Substitutions in a minibinder against an Enterococcus DUF3168 domain-containing protein

Target sequence: MIKKMPDQEIFDEVYKLCRRFTENVFDHRPANETSYPFVDIGATYITNFPTKSAIKGTVTIDLNVWGLAQQRKSVSDLANQIFLASLEMRETPNYFISTDIQSSTITLREDNSTNTRLWRGMLSLSINF

Starting binder sequence: HRKLSREELREILKIFFQMADAAIDRLYEANGGDGKMHDDAVEKFYRAFNQAFREMVKRIESQ

Co-folded model of the target and the binder:
Amino acid sequence: MIKKMPDQEIFDEVYKLCRRFTENVFDHRPANETSYPFVDIGATYITNFPTKSAIKGTVTIDLNVWGLAQQRKSVSDLANQIFLASLEMRETPNYFISTDIQSSTITLREDNSTNTRLWRGMLSLSINF
Amino acid sequence: HRKLSREELREILKIFFQMADAAIDRLYEANGGDGKMHDDAVEKFYRAFNQAFREMVKRIESQ
């Protein structure tokens, strides 16, 4: 069995975690946002420090929760639920993991870059392996 | 002094998130409900919130 890399397994675990709270989870920002609110899982970054006996490091995953102007509470609730649930993640198939709460962030902002006013919940989850 | 358990951190965060939502609701009510809060006030609040939470945890765990 080929062992997946930490960033792929952690991405898969985060994707599964988000789906506990919403069906609308995408690995890219969808072109048509008719199903608000939704989650996109954006950039994934890995910083690893191989040791003599193991690969150690950190995967940072950026997520966005998008909602319509009237959906601020739904966006914040969904973002908060995902952030809180990420603290419960303990492992992937091949790695023991732990979310580093002090390196992880959550921010909420209005997005006026389009004609549609949107709320954007921005999460950066820092996950050690 | 002691490391906060993951469950303790989760419960504290849950309370912090509830307080953040309530505070933002009060700011919107005070500004007439649909007034754009000036200069990304909600984002600035969350940035301050993240910083305060980290400092609190650091102080507890470093004692």

Every structure and outcome described here was computed, and no affinity was measured.

1. The first mutant changed R to P at position 6, in helix 1 of the binder, and was favored by the calculation. R6 had hydrogen-bonded to the target's S98 and to the backbone of L87 and T99, but it also brought a positive charge near the target's R90. P6 only grazed L87 and R90. Relief of that repulsion, together with proline's suitability for the start of a helix, may have outweighed the lost bonds. This mutant became the running best.

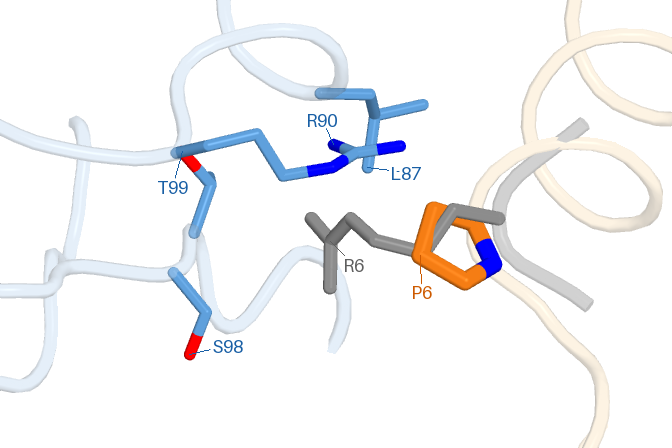
R to P at position 6 near target L87, R90, S98 and T99, with the old side chain in gray, the new one in orange and target residues in blue. Dashes in these pictures mark polar contacts in a single prediction; the text follows the consensus of the predictions, so the two can differ.

2. With V to S at position 57, in helix 2, predicted binding was much weaker. The valine had rested against the target's Q102, whereas the serine mutant could not be placed reliably on the target. A small polar side chain may have offered too little nonpolar surface here, and valine was kept.

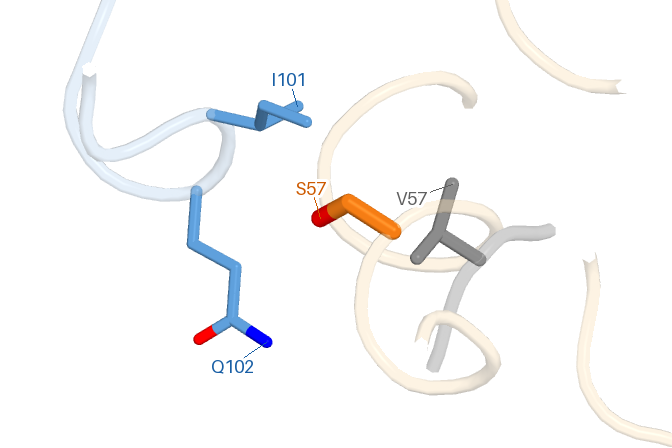
V to S at position 57, with target I101 and Q102.

3. F to M at position 17, combined with R to S at position 54, strongly underperformed in silico. M17 still met the target's N80, F83 and L84 but no longer reached I106. S54 lost the arginine's hydrogen bond to the backbone of target Q102 and scarcely met that residue. The binder's D21 gained a hydrogen bond to target S76, but both helices had given something up, and either loss could have been responsible. Neither substitution was kept.

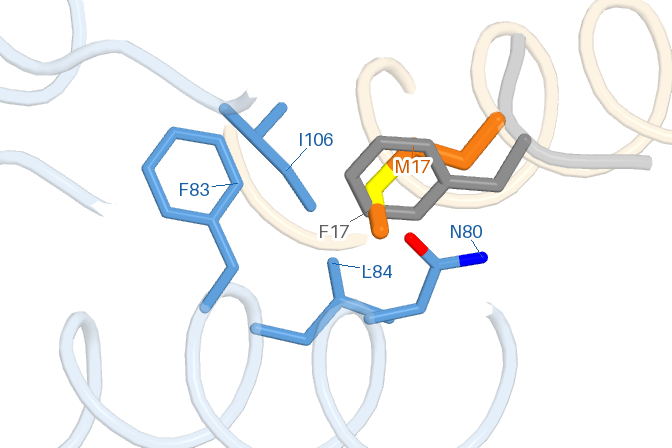
F to M at position 17, with target N80, F83, L84 and I106.

4. L to W at position 9 and N to H at position 50 together came out far behind in the prediction. L9 had leaned on the target's I101, and N50 had hydrogen-bonded to the backbone of I106 in a target strand. No dependable binding arrangement emerged for the mutant. Tryptophan may have been too bulky, or histidine unable to reproduce the amide's bond, and the pair was discarded.

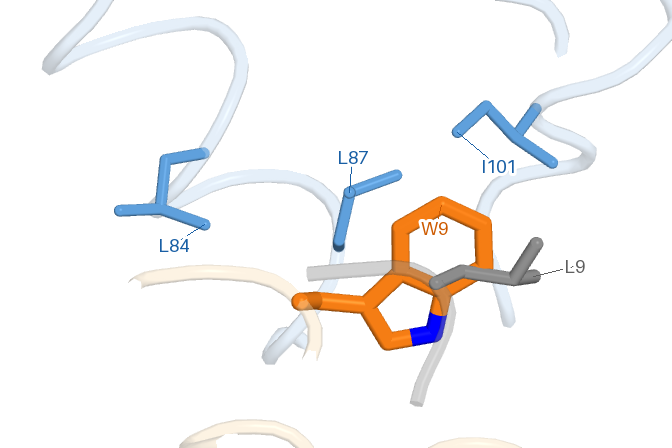
L to W at position 9, with target L84, L87 and I101.

5. A mutant with F to D at position 17 and Y to K at position 28 was heavily disfavored by the calculation. F17 had covered the target's N80, F83, L84 and I106, and Y28 had lain against R72 and W119. The mutant's position on the target was uncertain. Charge plausibly suited neither site, since aspartate would face a largely nonpolar patch and lysine a positive arginine. Both substitutions were dropped.

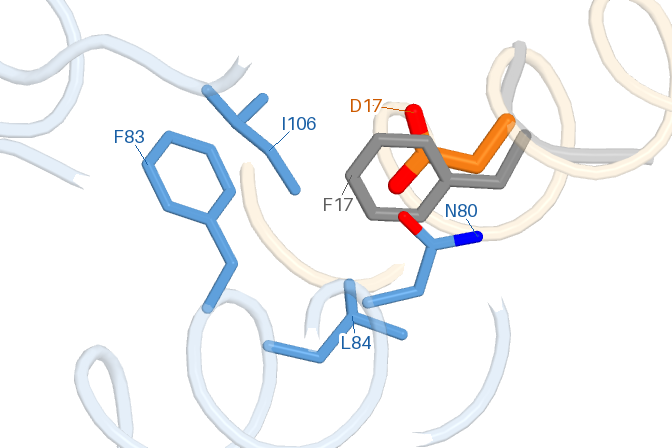
F to D at position 17, with the mutant laid onto the earlier design's pose beside target N80, F83, L84 and I106.

6. Changing K to Q at position 58 left predicted binding essentially unchanged. Both side chains, near the end of helix 2, only brushed the target's Q102, so the charge seemed to matter little. The running best retained its lysine.

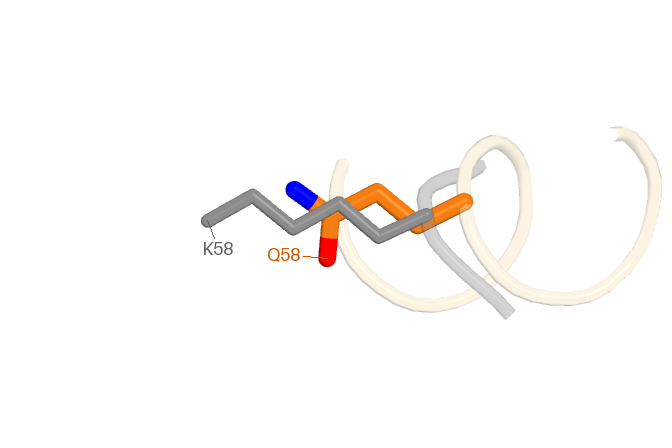
K to Q at position 58, with no target residue close enough to be drawn.

7. R to H at position 10, with L to V at position 13, was expected to reduce affinity sharply. R10 had lain along the target's L84 and L87, while H10 met L84 and hydrogen-bonded to E88. V13 kept the leucine's contacts with target F83 and L84 but exchanged I101 for L87. The binder's D39 also came near the similarly charged target E110. That repulsion or valine's poorer helix propensity might have contributed, although the contacts singled out no cause. The pair was set aside.

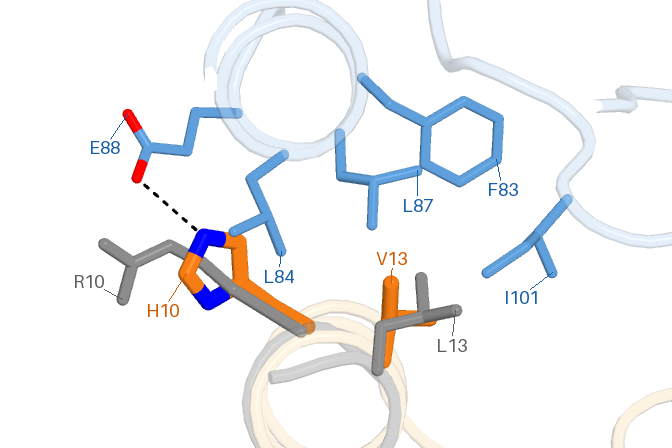
R to H at position 10 and L to V at position 13, with target F83, L84, L87, E88 and I101.

8. The mutant with D to A at position 39, in helix 2, outperformed the running best in silico. The aspartate had made no lasting contact with the target, whereas alanine settled against E110 and W119. A small neutral side chain could presumably approach this glutamate and aromatic ring more easily than a carboxylate could. The binder's Y46 also gained contact with target I106, while Y28 left W119 and E43 lost its backbone hydrogen bond to L108. A39 was carried forward.

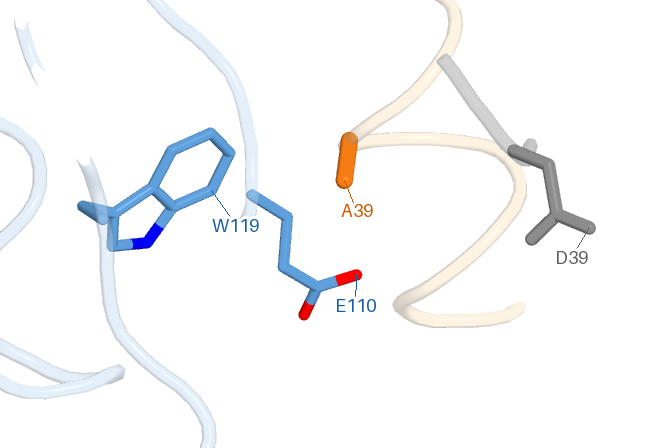
D to A at position 39, with the old binder laid onto the new pose beside target E110 and W119.

9. K to R at position 58 made no appreciable difference in the prediction. The lysine had skimmed the target's Q102, and the arginine found no consistent partner, although the binder's R54 gained contact with Q102. Position 58 again appeared peripheral, and the running best stood.

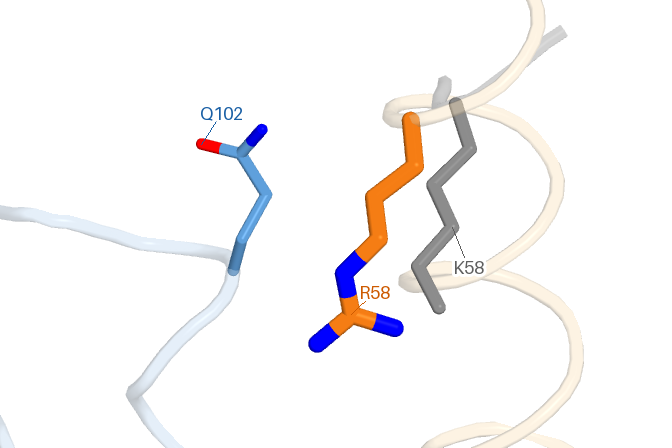
K to R at position 58, with target Q102.

10. Predicted binding was stronger with L to A at position 13 and F to L at position 17. Both side chains shrank and touched less of the target. A13 gave up close contact with F83, L84 and I101, and L17 held N80 and L84 while releasing F83 and I106. Elsewhere, the binder's R10 came against target E88 and D21 hydrogen-bonded to N80, although E7 approached the negative E88 and V57 left Q102. Less bulk may have let helix 1 sit more comfortably. The double mutant became the running best.

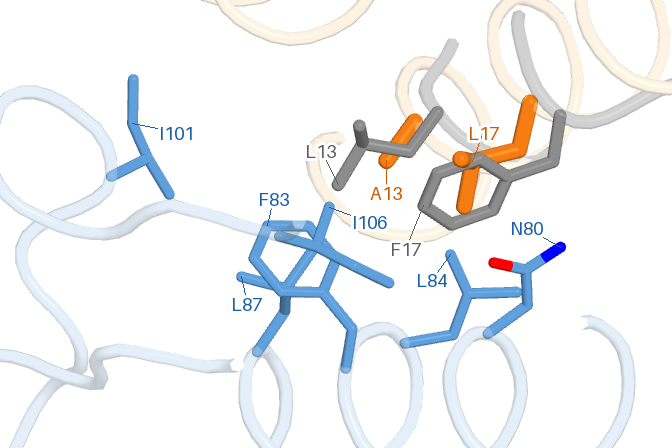
L to A at position 13 and F to L at position 17, with target N80, F83, L84, L87, I101 and I106.

11. Substitution of I to K at position 24, in helix 1, came out far behind in the prediction. Isoleucine had provided a nonpolar surface for the target's R72. Lysine hydrogen-bonded to target S76 but placed its positive charge beside that arginine, and the binder's Y46 and K58 lost their contacts with N80 and Q102, respectively. Repulsion in place of a snug contact was the likely explanation, and I24 stayed.

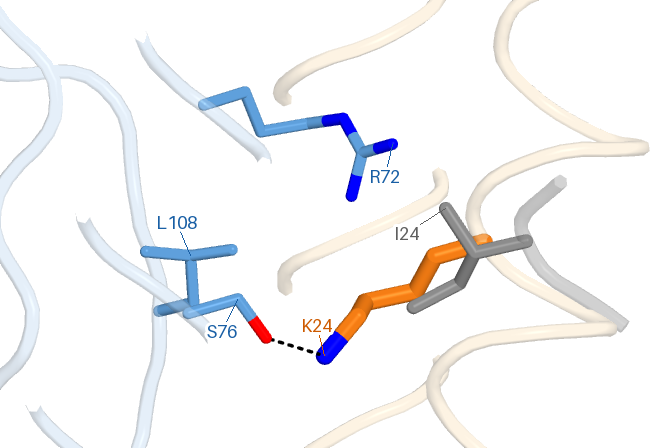
I to K at position 24, with target R72, S76 and L108.

12. The reversal L to F at position 17 was disfavored by the calculation. The ring regained the target's F83 and I106, and salt bridges appeared from binder D21 to target R72 and K73, and from binder E43 to target R109. However, the binder's D21 and Y46 both lost their hold on N80, and Y28 left R72. With A13 present, leucine was thus preferred despite touching less, perhaps because it left room for the interactions around N80. L17 was retained.

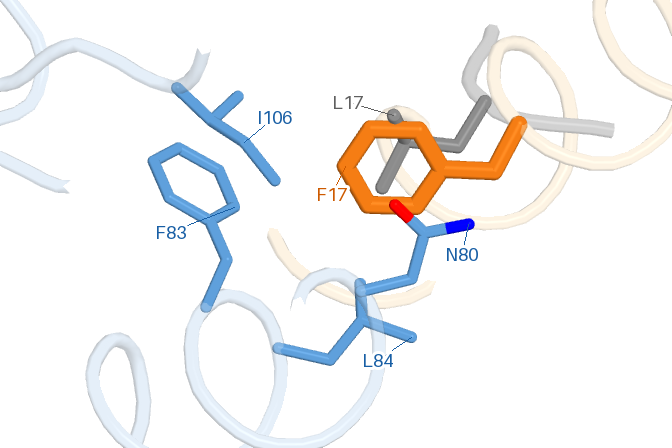
L to F at position 17, with target N80, F83, L84 and I106.

13. R to Y at position 10 and L to T at position 17 were together expected to reduce affinity greatly. R10 had lain against the target's L84 and formed a salt bridge with E88, and L17 had covered N80 and L84. The model found no convincing placement for the mutant. Tyrosine could not supply the charge, and threonine was shorter and more polar than leucine, so either might have been at fault. Neither was adopted.

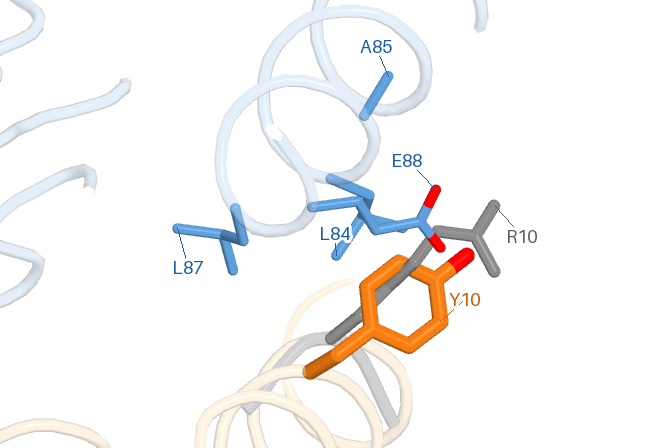
R to Y at position 10, with target L84, A85, L87 and E88.

14. With P to I at position 6, the binder underperformed in silico by a wide margin. Proline had by now come to rest on the target's R90, while isoleucine only skirted L87, E88 and R90. The binder's F53 lost contact with target L87 and R54 lost its hydrogen bond to the I101 backbone, although E43 gained a salt bridge with R109. Since isoleucine was also neutral, proline's advantage probably involved its shape or backbone constraint as well as its lack of charge. P6 remained.

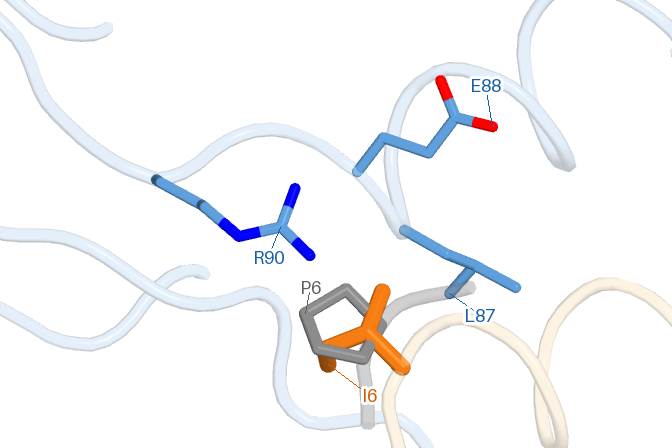
P to I at position 6, with target L87, E88 and R90.

15. The calculation was indifferent to K to F at position 14, in helix 1. Both side chains lay against the target's L84, suggesting that the hydrocarbon stem of lysine already served as well as an aromatic ring. The running best kept K14.

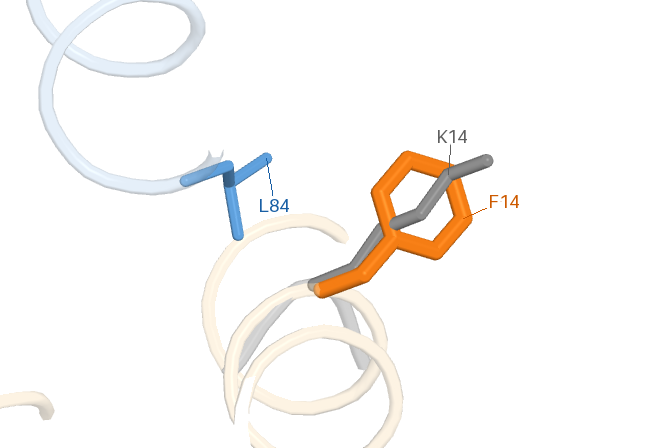
K to F at position 14, with target L84.

16. E to R at position 43, in helix 2, came out about level in the prediction. Glutamate had rested against the target's R109, while arginine made only glancing contact with L108 and R109. A charge reversal there might have been costly, but E43 had no salt bridge in this running best, and the flexible arginine may have kept its charge clear. The substitution was not taken up.

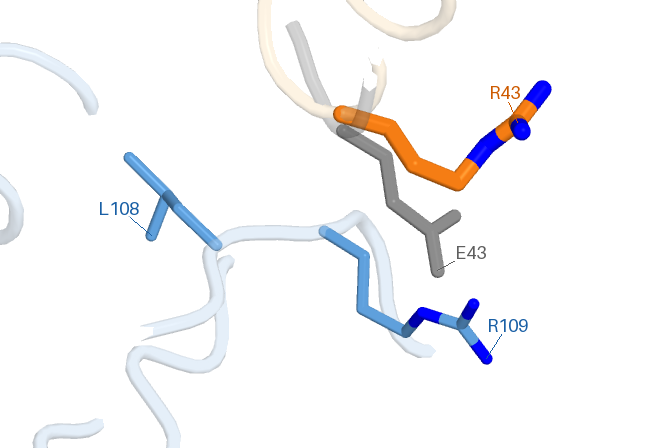
E to R at position 43, with target L108 and R109.

17. Predicted binding was far weaker for R to M at position 10 combined with A to L at position 39. M10 preserved contact with the target's L84 and E88 but could not form the salt bridge. L39 touched target E110 without reaching W119, and the binder's F53 lost contact with F83. The missing charge pair, excess bulk at position 39, or both could have accounted for the decline. The running best was unchanged.

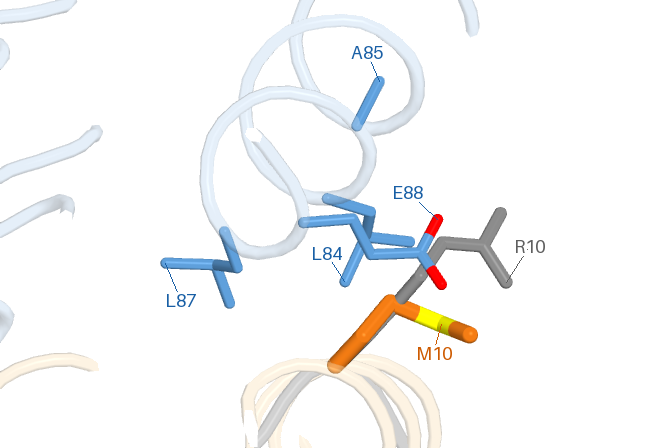
R to M at position 10, with target L84, A85, L87 and E88.

18. K to E at position 36, in the binder's loop, and R to K at position 54 were jointly expected to enhance affinity. Neither residue at position 36 engaged the target steadily. K54 preserved the arginine's hydrogen bonds with target Q102 and the S104 backbone, and lay against I101 instead of bonding to its backbone. The binder's M37 gained contacts with target A69, E110 and R117, while Y46 no longer rested against N80 nor K58 against Q102. A better-seated loop may have helped, but the two substitutions could not be credited separately. Both were kept.

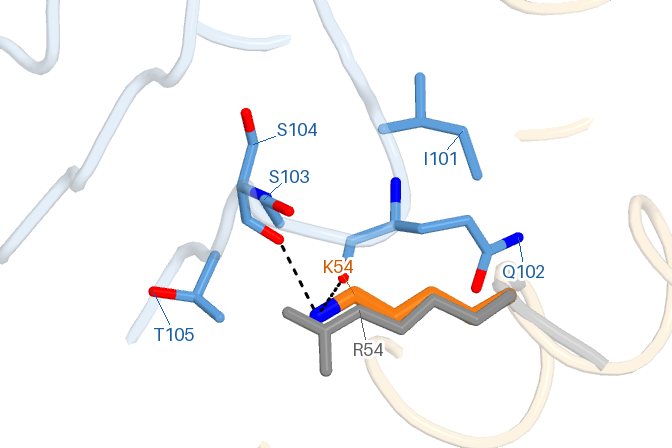
R to K at position 54, with target I101, Q102, S103, S104 and T105.

This last mutant was the best design overall. It differed from the start at P6, A13, L17, E36, A39 and K54, and came out far ahead of it in the prediction, with a confidently modelled interface.

Final binder sequence: HRKLSPEELREIAKIFLQMADAAIDRLYEANGGDGEMHADAVEKFYRAFNQAFKEMVKRIESQ

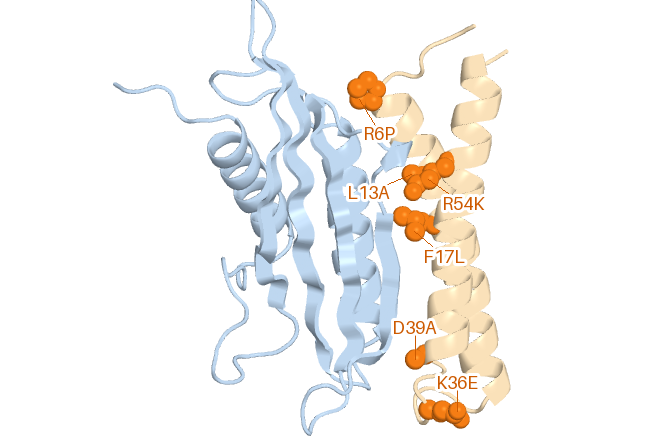
The final complex, with the target in pale blue, the binder in pale orange and the side chains that differ from the start as orange spheres.

Against this target, the predictions favored two helices with carefully sized side chains. On binder helix 1, they preferred proline at position 6 beside the target's R90, leucine at 17 against N80 and L84 (with alanine at 13), and nonpolar isoleucine at 24 against R72. The final model also had salt bridges from binder R10 to target E88 and from binder D25 to target R72 and K73. Every mutant that replaced R10 fell far behind, although each carried a second substitution.

On helix 2, the predictions favored small, neutral alanine at 39 against the target's E110 and W119, and valine over serine at 57, near I101 and Q102. In the final model, the binder's M37, V42, Y46, F49 and F53 covered a surface that included target W119, L108, I106, F83 and I101. Polar side chains at binder positions 50 and 54, asparagine and lysine, hydrogen-bonded to the target's backbone. Most of these assignments rested on modelled contacts rather than on isolated substitutions.

Binder positions 14, 43 and 58 tolerated the substitutions tried. The predictions argued against positive charge facing the target's R72 or R90, an acid at binder position 39 near target E110, isoleucine at 6, serine at 57, and enlarging position 17 merely to touch more of the target.